# Engaging a mixed-charge strand face on a PilZ domain

## The chemical problem

The target is a PilZ domain-containing protein from Alphaproteobacteria; many PilZ domains bind the bacterial messenger cyclic di-GMP. The site is awkward because it mixes chemistries. A strand face offers greasy side chains, but arginines ring it and acids sit among them. A binder has to fill the greasy part, pair with the charges, and avoid setting like against like.

The binder is a nanobody of 113 residues. Every structure and every outcome on this page is computed, not measured: the effect of each replacement is inferred from how confident a structure-prediction model is in the interface.

Target sequence: MIKQARPGNYEMRHASRLPVSLVVTAEHRRLGEIKLNIRNISAQGFMVQGGLDLQRGERLEVHLPIVGRMDALLVWSHDGRTGFQLERVMRDEDLRRLVRQFQDEPCIRDH

Starting binder sequence: QVQLQESGGGLVQAGGSLRLSCAASGNISSLNLMGWYRQAPGKEREFVAAIDSDGGAYYADSVKGRFTISRDNAKNTVYLQMNSLKPEDTAVYYCASNVLRYWGQGTQVTVSS

This is the structural model for those sequences.
Amino acid sequence: MIKQARPGNYEMRHASRLPVSLVVTAEHRRLGEIKLNIRNISAQGFMVQGGLDLQRGERLEVHLPIVGRMDALLVWSHDGRTGFQLERVMRDEDLRRLVRQFQDEPCIRDH
Amino acid sequence: QVQLQESGGGLVQAGGSLRLSCAASGNISSLNLMGWYRQAPGKEREFVAAIDSDGGAYYADSVKGRFTISRDNAKNTVYLQMNSLKPEDTAVYYCASNVLRYWGQGTQVTVSS
């Protein structure tokens, strides 16, 4: 079955993005090692809070907990937020474990 | 490892249409993202379009509204329908799985005025 592309604003898609609070390292060919503050994630992609010196179409290798190293493509950037799509679809079990461990909760600090 | 095979390039008059195809094989069972890049003579390779496994499409501003990316998951093939072609679209078009990791050999698209 041919799956046609859906036009329109990427941010308005009905994605199964789940809230997380997760800081990871990633590698970029030009920028070297950088940190990403991931604020939501799905089996196919994630959103990062904070500006990056990167353009649409650029690739990162991200180090995700549970999953390991994964390539991601920058697909949009605006308002200090950046969206990425993963090269490969994450297994549902891995996503559930990752979200459960890193859920976006307001007061999760001890102390 | 992923192997990519492109086809469908050629010569077309301005205002015309072409459809590019890219078949993927190898370690592709969980592959999410496939796309197209292009490189015109004397220019850097640039992003054109990408599609994810849910059918979400992403386009460079220069092609939005004229190009449509689509995907046949049963055949592991991605298509780029290029309409309203302009001389500025003349380039070698590369299929890619992730922009820098796996590339096809490229297919020439030439748009004459």
């Amino acid at each position: 079955m041919i799956k046609q592309a859906r036009p329109g604003n990427y941010e308005m898609r009905h994605a199964s993005r789940l809230p997380v609070s997760l800081v990871v390292t990633a590698e970029h060919r030009r920028l070297g090692e950088i940190k990403l503050n991931i604020r939501n994630i799905s089996a196919q992609g994630f959103m990062v809070q904070g500006g990056l010196d990167l353009q649409r179409g650029e690739r990162l290798e991200v180090h995700l907990p549970i999953v390991g190293r994964m390539d991601a493509l920058l697909v949009w950037s605006h308002d200090g937020r950046t969206g990425f799509q993963l090269e490969r679809v994450m297994r549902d079990e891995d996503l559930r474990r990752l979200v459960r461990q890193f859920q976006d909760e307001p007061c999760i600090r001890d102390h | 490892q992923v192997q990519l095979q492109e086809s469908g390039g050629g010569l077309v008059q301005a205002g015309g249409s072409l459809r590019l195809s890219c078949a993927a094989s190898g370690n592709i069972s969980s592959l999410n993202l496939m796309g197209w890049y292009r490189q015109a003579p004397g220019k850097e390779r640039e992003f054109v379009a990408a599609i994810d496994s849910d059918g979400g499409a992403y386009y460079a501003d220069s092609v939005k509204g004229r190009f449509t990316i689509s995907r046949d998951n049963a055949k592991n093939t991605v298509y780029l329908q290029m309409n309203s072609l302009k001389p500025e679209d003349t380039a070698v078009y590369y299929c890619a799985s992730n922009v820098l990791r796996y590339w096809g050999q490229g297919t020439q698209v030439t748009v004459s005025s």

Numbering runs sequentially along each chain, so it does not follow antibody schemes. In the starting model, binder Leu33 packs on target Leu73 and Gln85, Tyr58 reaches Val75 and Gln85, and Val99 rests on Arg59 and Leu73. Binder Ser30 and Asn32 meet the target loop from Glu87 to Val89. The baseline is always the best design so far.

## The CDR2 turn and the Arg88 loop

Step 1 makes two CDR2 replacements, Gly56 to Asn and Ala57 to Leu. Here is the call for the pair: predicted binding is far down, and the baseline stays. Both original residues only graze the target, near Ala5, Arg6 and Arg13. The new model has no placement firm enough to read contacts from. Added bulk at this turn may be the trouble.

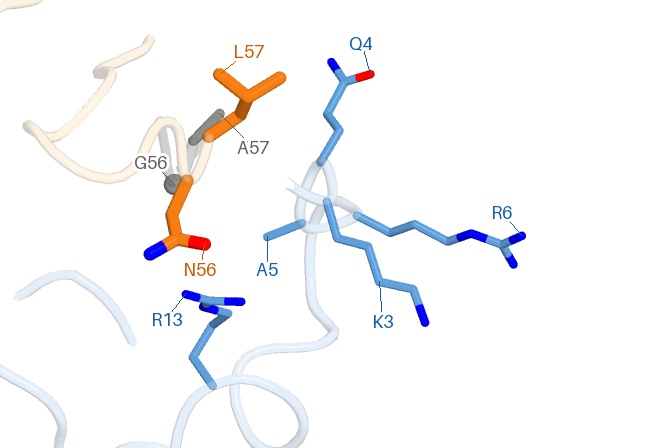
Close-up of Gly56 to Asn and Ala57 to Leu, with the old side chains gray, the new ones orange and target residues including Ala5, Arg6 and Arg13 blue. Each close-up shows one of several predicted models, with close polar atoms joined by dashes; the text goes by what most predictions agree on, which may be fewer bonds.

Step 2 combines Asn27 to Tyr in CDR1 with Asn98 to Lys in CDR3. Under these replacements, binding to the target is predicted to be much worse, so neither is kept. Asn27 holds Arg88 through its backbone, while Asn98 lies lightly against Arg59. Neither contact can be traced in the new model. Lysine would bring a second positive charge towards Arg59, a plausible part of the problem.

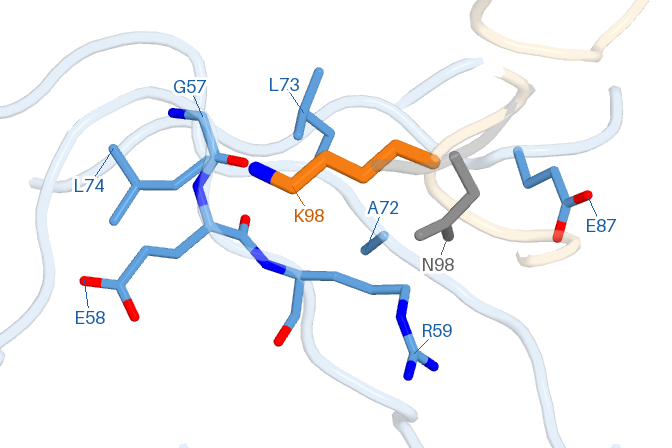
Close-up of Asn98 to Lys, laid onto the earlier design's pose, near target Arg59, Leu73 and Glu87.

Step 3 brings Ser30 to Asp in CDR1, Tyr58 to Phe in CDR2 and Leu100 to Thr in CDR3. As long as all three are included, the binder is predicted to outbind the baseline, and they are carried forward. Asp30 keeps the backbone bond with Val89 and swaps a hydrogen bond to Arg88 for a salt bridge, a natural match of opposite charges. Phe58 gives up hydrogen bonds to Arg13 and Gln85 but still packs on Val75 and Gln85. Thr100 touches Arg59 as lightly as Leu100 did. Elsewhere, Arg101 gains a salt bridge with Glu87. The gain belongs to the set, not to any one member.

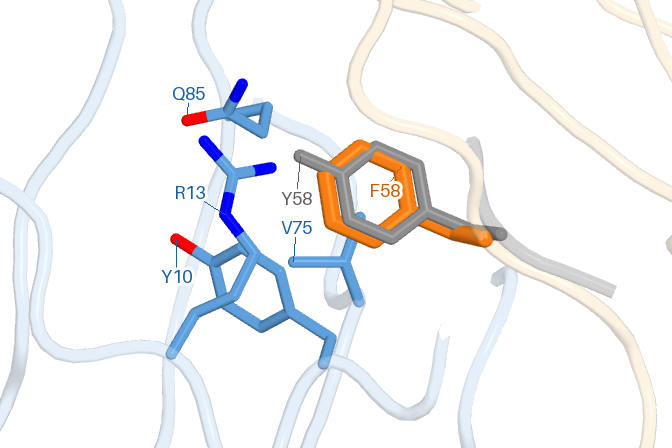
Close-up of Tyr58 to Phe, with target Tyr10, Arg13, Val75 and Gln85.

Step 4 pairs Leu33 to Asp in CDR1 with Ile51 to Phe in CDR2. Binding verdict, with both in the binder: predicted to be greatly worsened, and the baseline holds. Leu33 packs on Leu73 and Gln85, and Ile51 on Ala5; the model can no longer place either position with confidence. An acid is probably a poor substitute for a greasy side chain against Leu73.

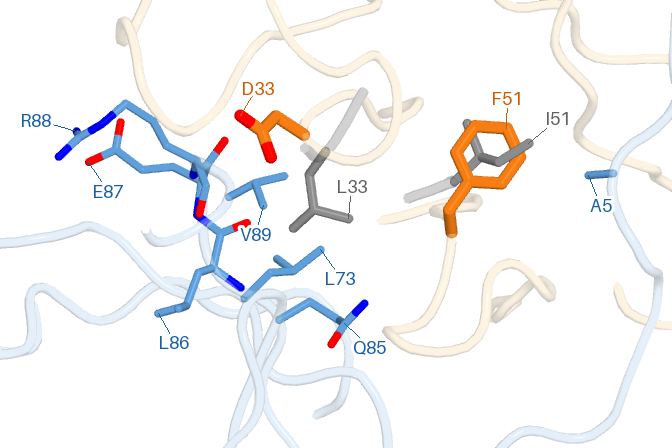
Close-up of Leu33 to Asp and Ile51 to Phe, laid onto the earlier design's pose, near target Ala5, Leu73 and Gln85.

## The strand face from Asp71 to Gln85

Step 5 changes Gly56 to Phe, Phe58 to Trp and Val99 to Asp. In this variant, the bond with the target is predicted to be far weaker than in the baseline, which is retained. Val99 now packs across Arg59, Asp71, Ala72, Leu73 and Glu87, and Phe58 covers Val75 and Gln85. With the new residues, the docking itself becomes uncertain. Asp99 would put a negative charge near Asp71 and Glu87, a likely source of repulsion.

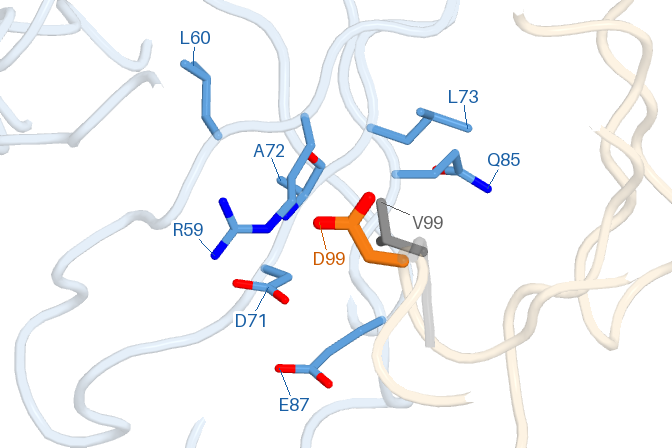
Close-up of Val99 to Asp, laid onto the earlier design's pose, near target Arg59, Asp71, Leu73 and Glu87.

Step 6 takes Asn32 to Thr, Gly55 to Asn and Thr100 to Tyr. The variant's engagement with the target likely fades severely, and none of the three is adopted. Asn32 is a busy residue: its side chain hydrogen-bonds to the backbones of Gln44 and Leu86, it packs on Gln44, Arg88 and Val89, and its backbone pairs with Glu87. Gly55 pairs with Arg6 through backbone alone. No dependable arrangement replaces these contacts. Threonine is shorter and has no amide, so it may not serve the same partners.

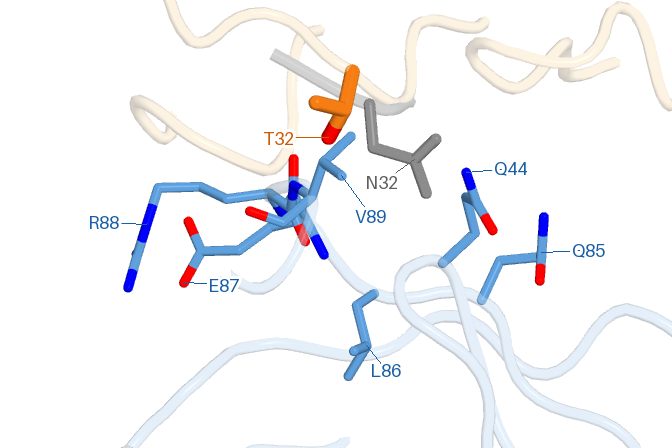
Close-up of Asn32 to Thr, laid onto the earlier design's pose, near target Gln44, Leu86, Glu87 and Arg88.

Step 7 joins Gly56 to His with Arg101 to Asn. Here is the call for the two together: predicted binding is down, though the model still proposes a pose, and the baseline remains. That pose is a different one. Arg101 had salt bridges with Asp71 and Glu87, whereas Asn101 hydrogen-bonds to Ser16, and His56 packs on Arg100. Asparagine is neutral and cannot replace the arginine's ionic pairing, which may help explain the move.

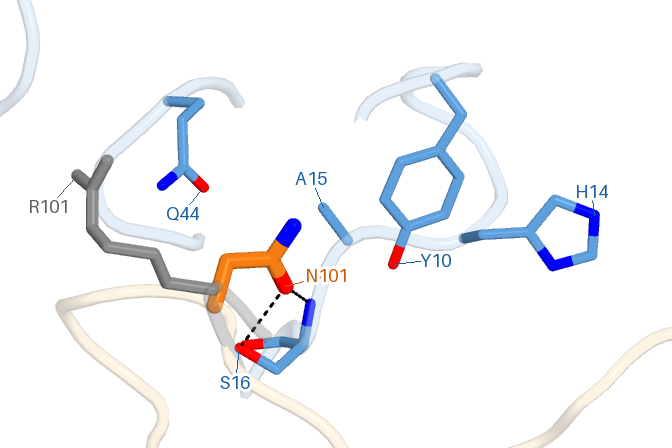
Close-up of Arg101 to Asn, with the old binder laid onto the new pose, near target His14, Ala15, Ser16 and Gln44.

Step 8 sets Gly56 to Pro beside Phe58 to His. Under this pair, binding to the target is predicted to be much worse, and the baseline is unchanged. Phe58 packs on Val75 and Gln85, while Gly56 merely brushes Arg6. Neither replacement yields a contact that can be trusted. Histidine is more polar than phenylalanine, so it probably suits the patch by Val75 less well.

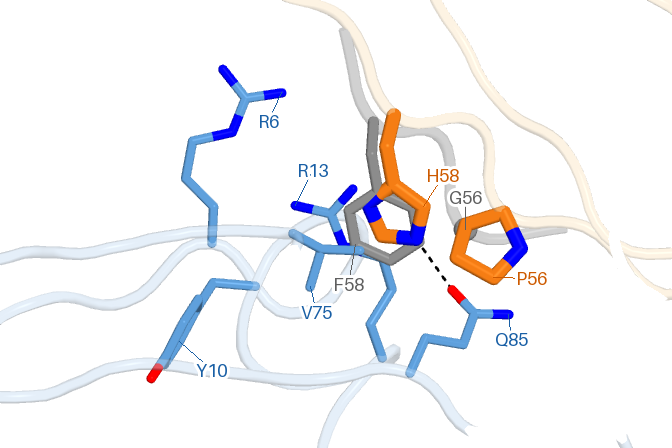
Close-up of Gly56 to Pro and Phe58 to His, with target Arg6, Arg13, Val75 and Gln85.

## The Gln44 side and the middle of the strands

Step 9 alters two CDR1 neighbours, Asp30 to Glu and Asn32 to Trp. As long as both are included, the binder is predicted to underperform the baseline by a wide margin, and both are dropped. Glu30 keeps the charge that pairs with Arg88, yet the complex loses its definition. Trp32 is much larger than asparagine and lacks its amide, a likely mismatch for the backbones of Gln44 and Leu86.

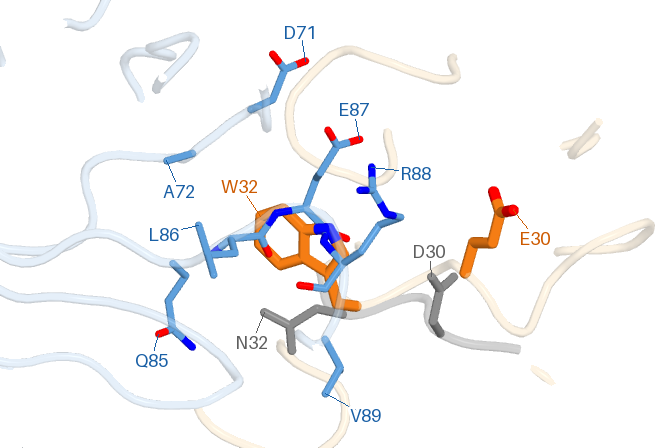
Close-up of Asp30 to Glu and Asn32 to Trp, laid onto the earlier design's pose, near target Leu86, Glu87, Arg88 and Val89.

Step 10 puts Asp54 to Ser in CDR2 together with Val99 to Phe in CDR3. Binding verdict, with both in the binder: predicted to be heavily worsened, leaving the baseline in place. Asp54 hydrogen-bonds to Gln44, and Val99 lies against Asp71, Ala72 and Leu73 among others. The variant offers no reliable contacts to compare. Phenylalanine is considerably bulkier than valine and may not fit there.

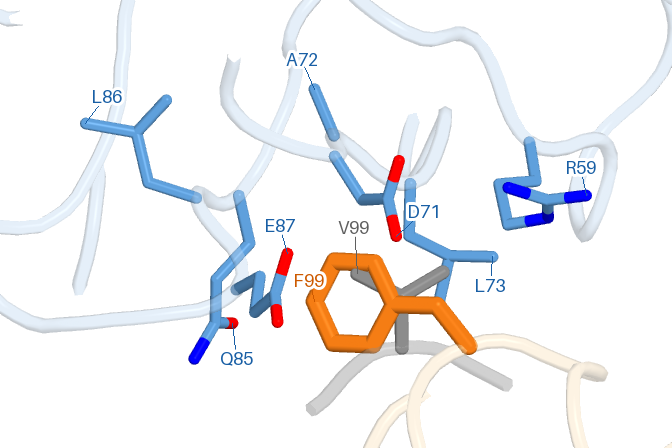
Close-up of Val99 to Phe, with target Arg59, Asp71, Leu73 and Glu87.

Step 11 returns to CDR2 with Ile51 to Phe and Gly55 to Ser. In this variant, the bond with the target is predicted to be far weaker than in the baseline, which carries on. Ile51 packs on Ala5 and Gly55 shares a backbone pairing with Arg6. Both contacts vanish from view as the predicted placement dissolves. The larger ring at position 51 could be crowding Ala5, but the pair cannot be separated.

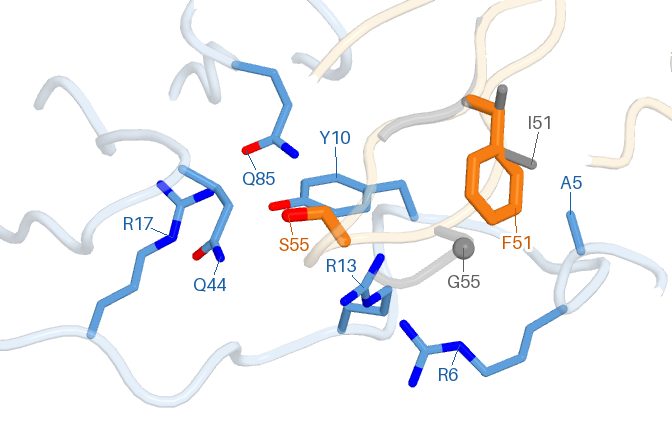
Close-up of Ile51 to Phe and Gly55 to Ser, laid onto the earlier design's pose, near target Ala5, Arg6, Arg13 and Gln44.

Step 12 tries Leu31 to Ile in CDR1 with Asp52 to Asn in CDR2. The variant's engagement with the target likely intensifies by a large margin, and both replacements join the baseline. Ile31 skims Glu87 and Val89 just as leucine did. Asn52 keeps the hydrogen bond to Gln85 and also packs on it, while framework Phe47 gains packing on Leu73. A neutral amide evidently can serve Gln85 in the model, but such small contact changes do not account for so large a gain.

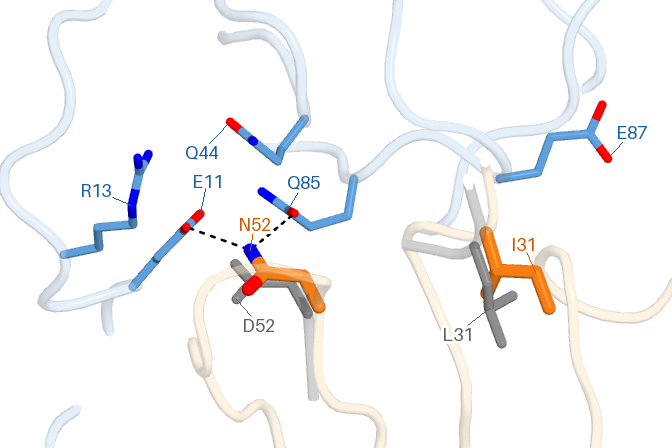
Close-up of Leu31 to Ile and Asp52 to Asn, with target Arg13, Gln44, Gln85 and Glu87.

Step 13 couples Asp54 to Ile with Val99 to Ala. Here is the call for the couple: predicted binding is up, and both are carried forward. Ile54 trades the hydrogen bond to Gln44 for packing on it. Ala99 keeps Asp71, Ala72 and Glu87 but leaves Arg59 and Leu73. The pose shifts: Tyr37 now bonds to the backbone of Gly57 and packs on it, Phe58 adds Trp76, and Phe47 lets go of Leu73. The smaller alanine may make room for this shift.

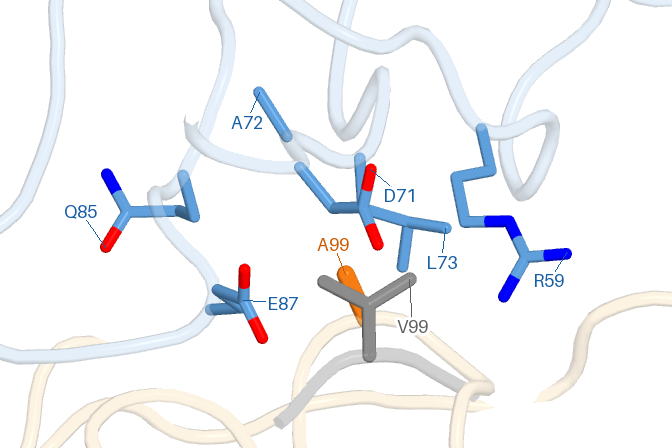
Close-up of Val99 to Ala, with target Arg59, Asp71, Ala72, Leu73 and Glu87.

## Trp76, Arg56 and the acidic pair

Step 14 introduces Ile31 to Tyr and Phe58 to Pro. Under these replacements, binding to the target is predicted to be much worse, and the baseline is kept. Pro58 holds on to Val75 but loses Trp76 and Gln85, as might be expected without an aromatic ring. Tyr31 finds no lasting partner. Nearby, Asp30 loses its packing on Arg88 and its backbone bond with Val89, and new contacts from Leu33 and Arg101 do not make up the difference.

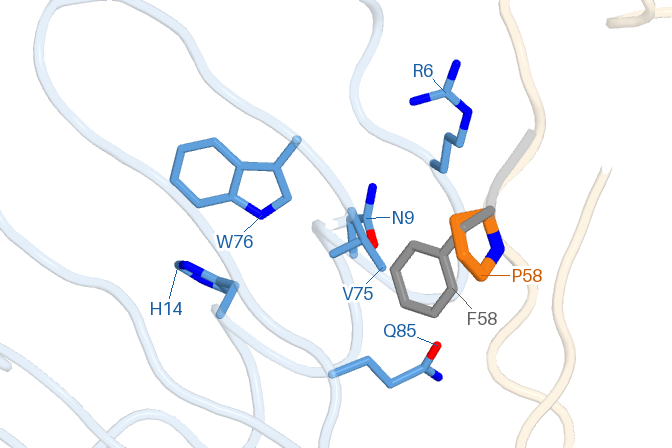
Close-up of Phe58 to Pro, with target Val75, Trp76 and Gln85.

Step 15 brings in two glycines, Asp30 to Gly and Asn98 to Gly. As long as both are included, the binder is predicted to track the baseline closely, so the baseline is left as it is. Gly30 gives up the salt bridge and packing with Arg88 but keeps the backbone bond with Val89. The backbones of Asn27 and Ser29 now bond to Arg88, which may compensate. Gly98 makes only glancing contact, as Asn98 did.

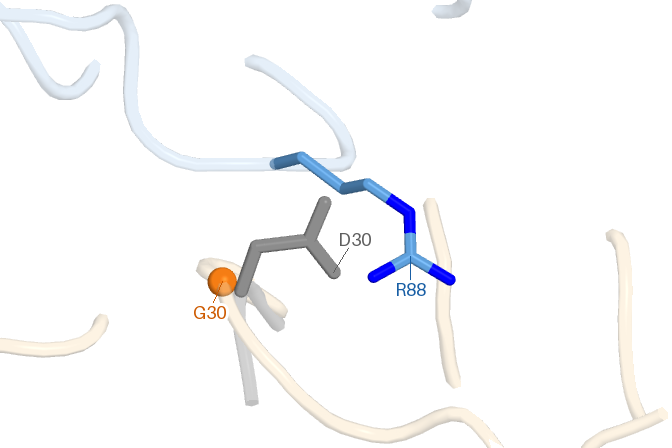
Close-up of Asp30 to Gly, with target Arg88.

Step 16 collects Leu33 to Asp, Gly56 to Pro and Arg101 to Thr. Binding verdict, with all three in the binder: predicted to be drastically worsened, and none is taken up. The baseline has Leu33 on Leu73 and Gln85, and Arg101 bridging Asp71 and Glu87; the variant has no convincing pose. Threonine carries no charge to answer those acids, and Asp33 again puts an acid where a greasy side chain sat.

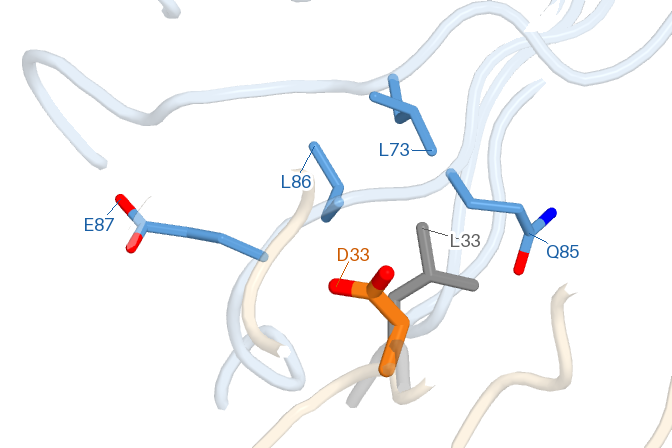
Close-up of Leu33 to Asp, laid onto the earlier design's pose, near target Leu73, Gln85, Leu86 and Glu87.

Step 17 swaps Ser53 to Glu and Tyr59 to Arg, both in CDR2. In this variant, the bond with the target is predicted to be weaker than in the baseline, which stands. Yet Glu53 gains a hydrogen bond to Gln44 and packing on Val89, and Arg59 keeps the backbone bond to Arg56. The contacts do not explain the loss.

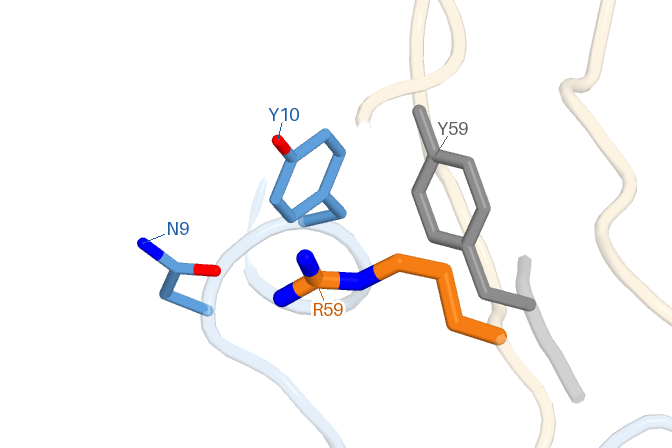
Close-up of Tyr59 to Arg, with target Asn9 and Tyr10.

Step 18 replaces Leu33 with Arg and Asn52 with Ser. The variant's engagement with the target likely fades badly, and the baseline is untouched. Leu33's packing and Asn52's hydrogen bond to Gln85 both disappear along with a confident pose. A charged arginine is probably ill suited to the greasy surface of Leu73.

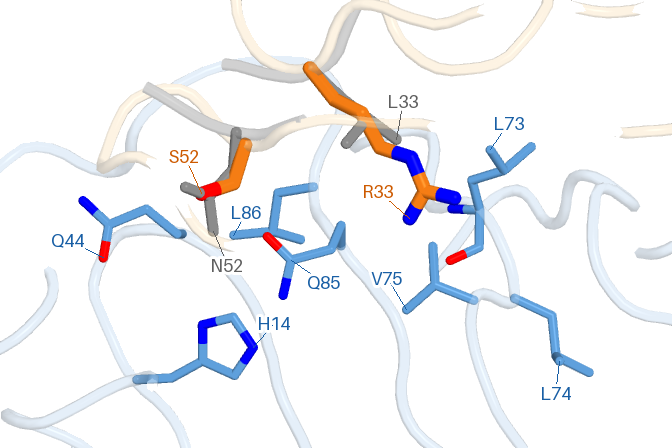
Close-up of Leu33 to Arg and Asn52 to Ser, laid onto the earlier design's pose, near target Leu73, Val75, Gln85 and Leu86.

Step 19 exchanges Ser53 for Arg and Arg101 for Leu. Here is the call for this pair: predicted binding is far down, and neither is retained. Arg53 packs on Val89, but Leu101 only brushes Asp71 and Glu87, and Ala99 loses Ala72. Leucine cannot form the salt bridges that arginine makes with the two acids, the likeliest cost visible here.

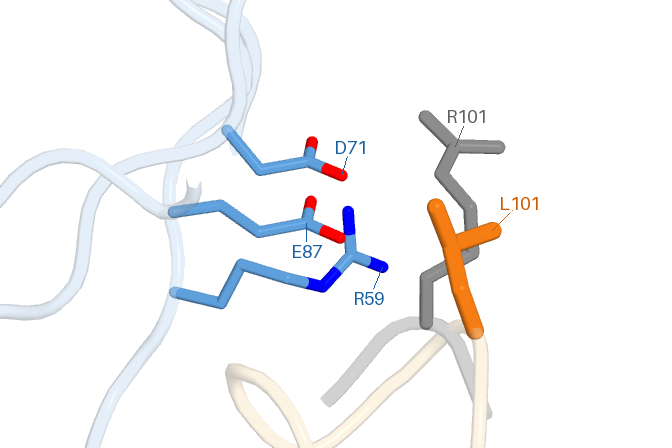
Close-up of Arg101 to Leu, with target Arg59, Asp71 and Glu87.

The overall best is therefore the baseline set at step 13. It is predicted to bind far better than the starting design, and differs from it by Asp30, Ile31, Asn52, Ile54, Phe58, Ala99 and Thr100.

Final binder sequence: QVQLQESGGGLVQAGGSLRLSCAASGNISDINLMGWYRQAPGKEREFVAAINSIGGAFYADSVKGRFTISRDNAKNTVYLQMNSLKPEDTAVYYCASNATRYWGQGTQVTVSS

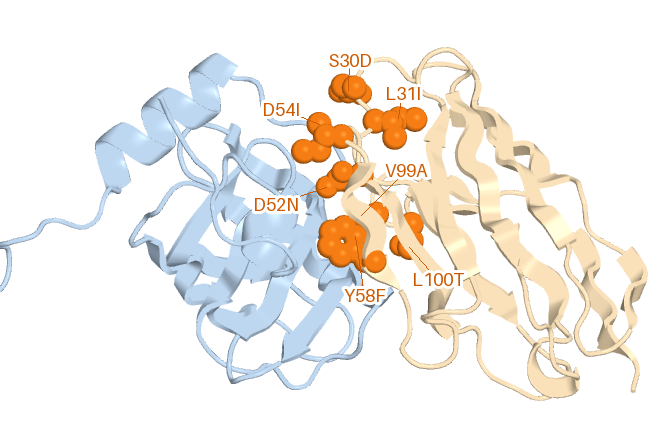
The whole final complex, target pale blue and binder pale orange, with the side chains that differ from the start as orange spheres.

## What this target wants from a binder

Every step combines replacements, so these lessons are what the predictions favor, not proven single effects.

The greasy strand face favors leucine at position 33, against Leu73 and Gln85; every variant with a charge there fares far worse. Position 58 favors phenylalanine over Val75, Trp76 and Gln85, while tryptophan, histidine and proline all appear in losing sets. Position 99 favors something small and uncharged: valine works, alanine sits in the best design, and aspartate and phenylalanine accompany large losses.

The acidic pair, Asp71 and Glu87, favors arginine at position 101. Asparagine, threonine and leucine each come with a loss. At the loop edge, Asn32 is worth keeping for its reach to the backbones of Gln44 and Leu86. Asp30 pairs well with Arg88 but looks dispensable, since glycine in its place, together with Gly98, leaves the prediction flat.

Around CDR2, asparagine at 52 suits Gln85 and isoleucine at 54 can pack on Gln44. Gly55 and Gly56 are best left alone, as every set that changes either one loses, though always with other replacements present. The same caution covers phenylalanine at 51. Above all, avoid charge against the greasy strands, extra acid beside Asp71 and Glu87, and bulk where the binder now carries glycine or alanine.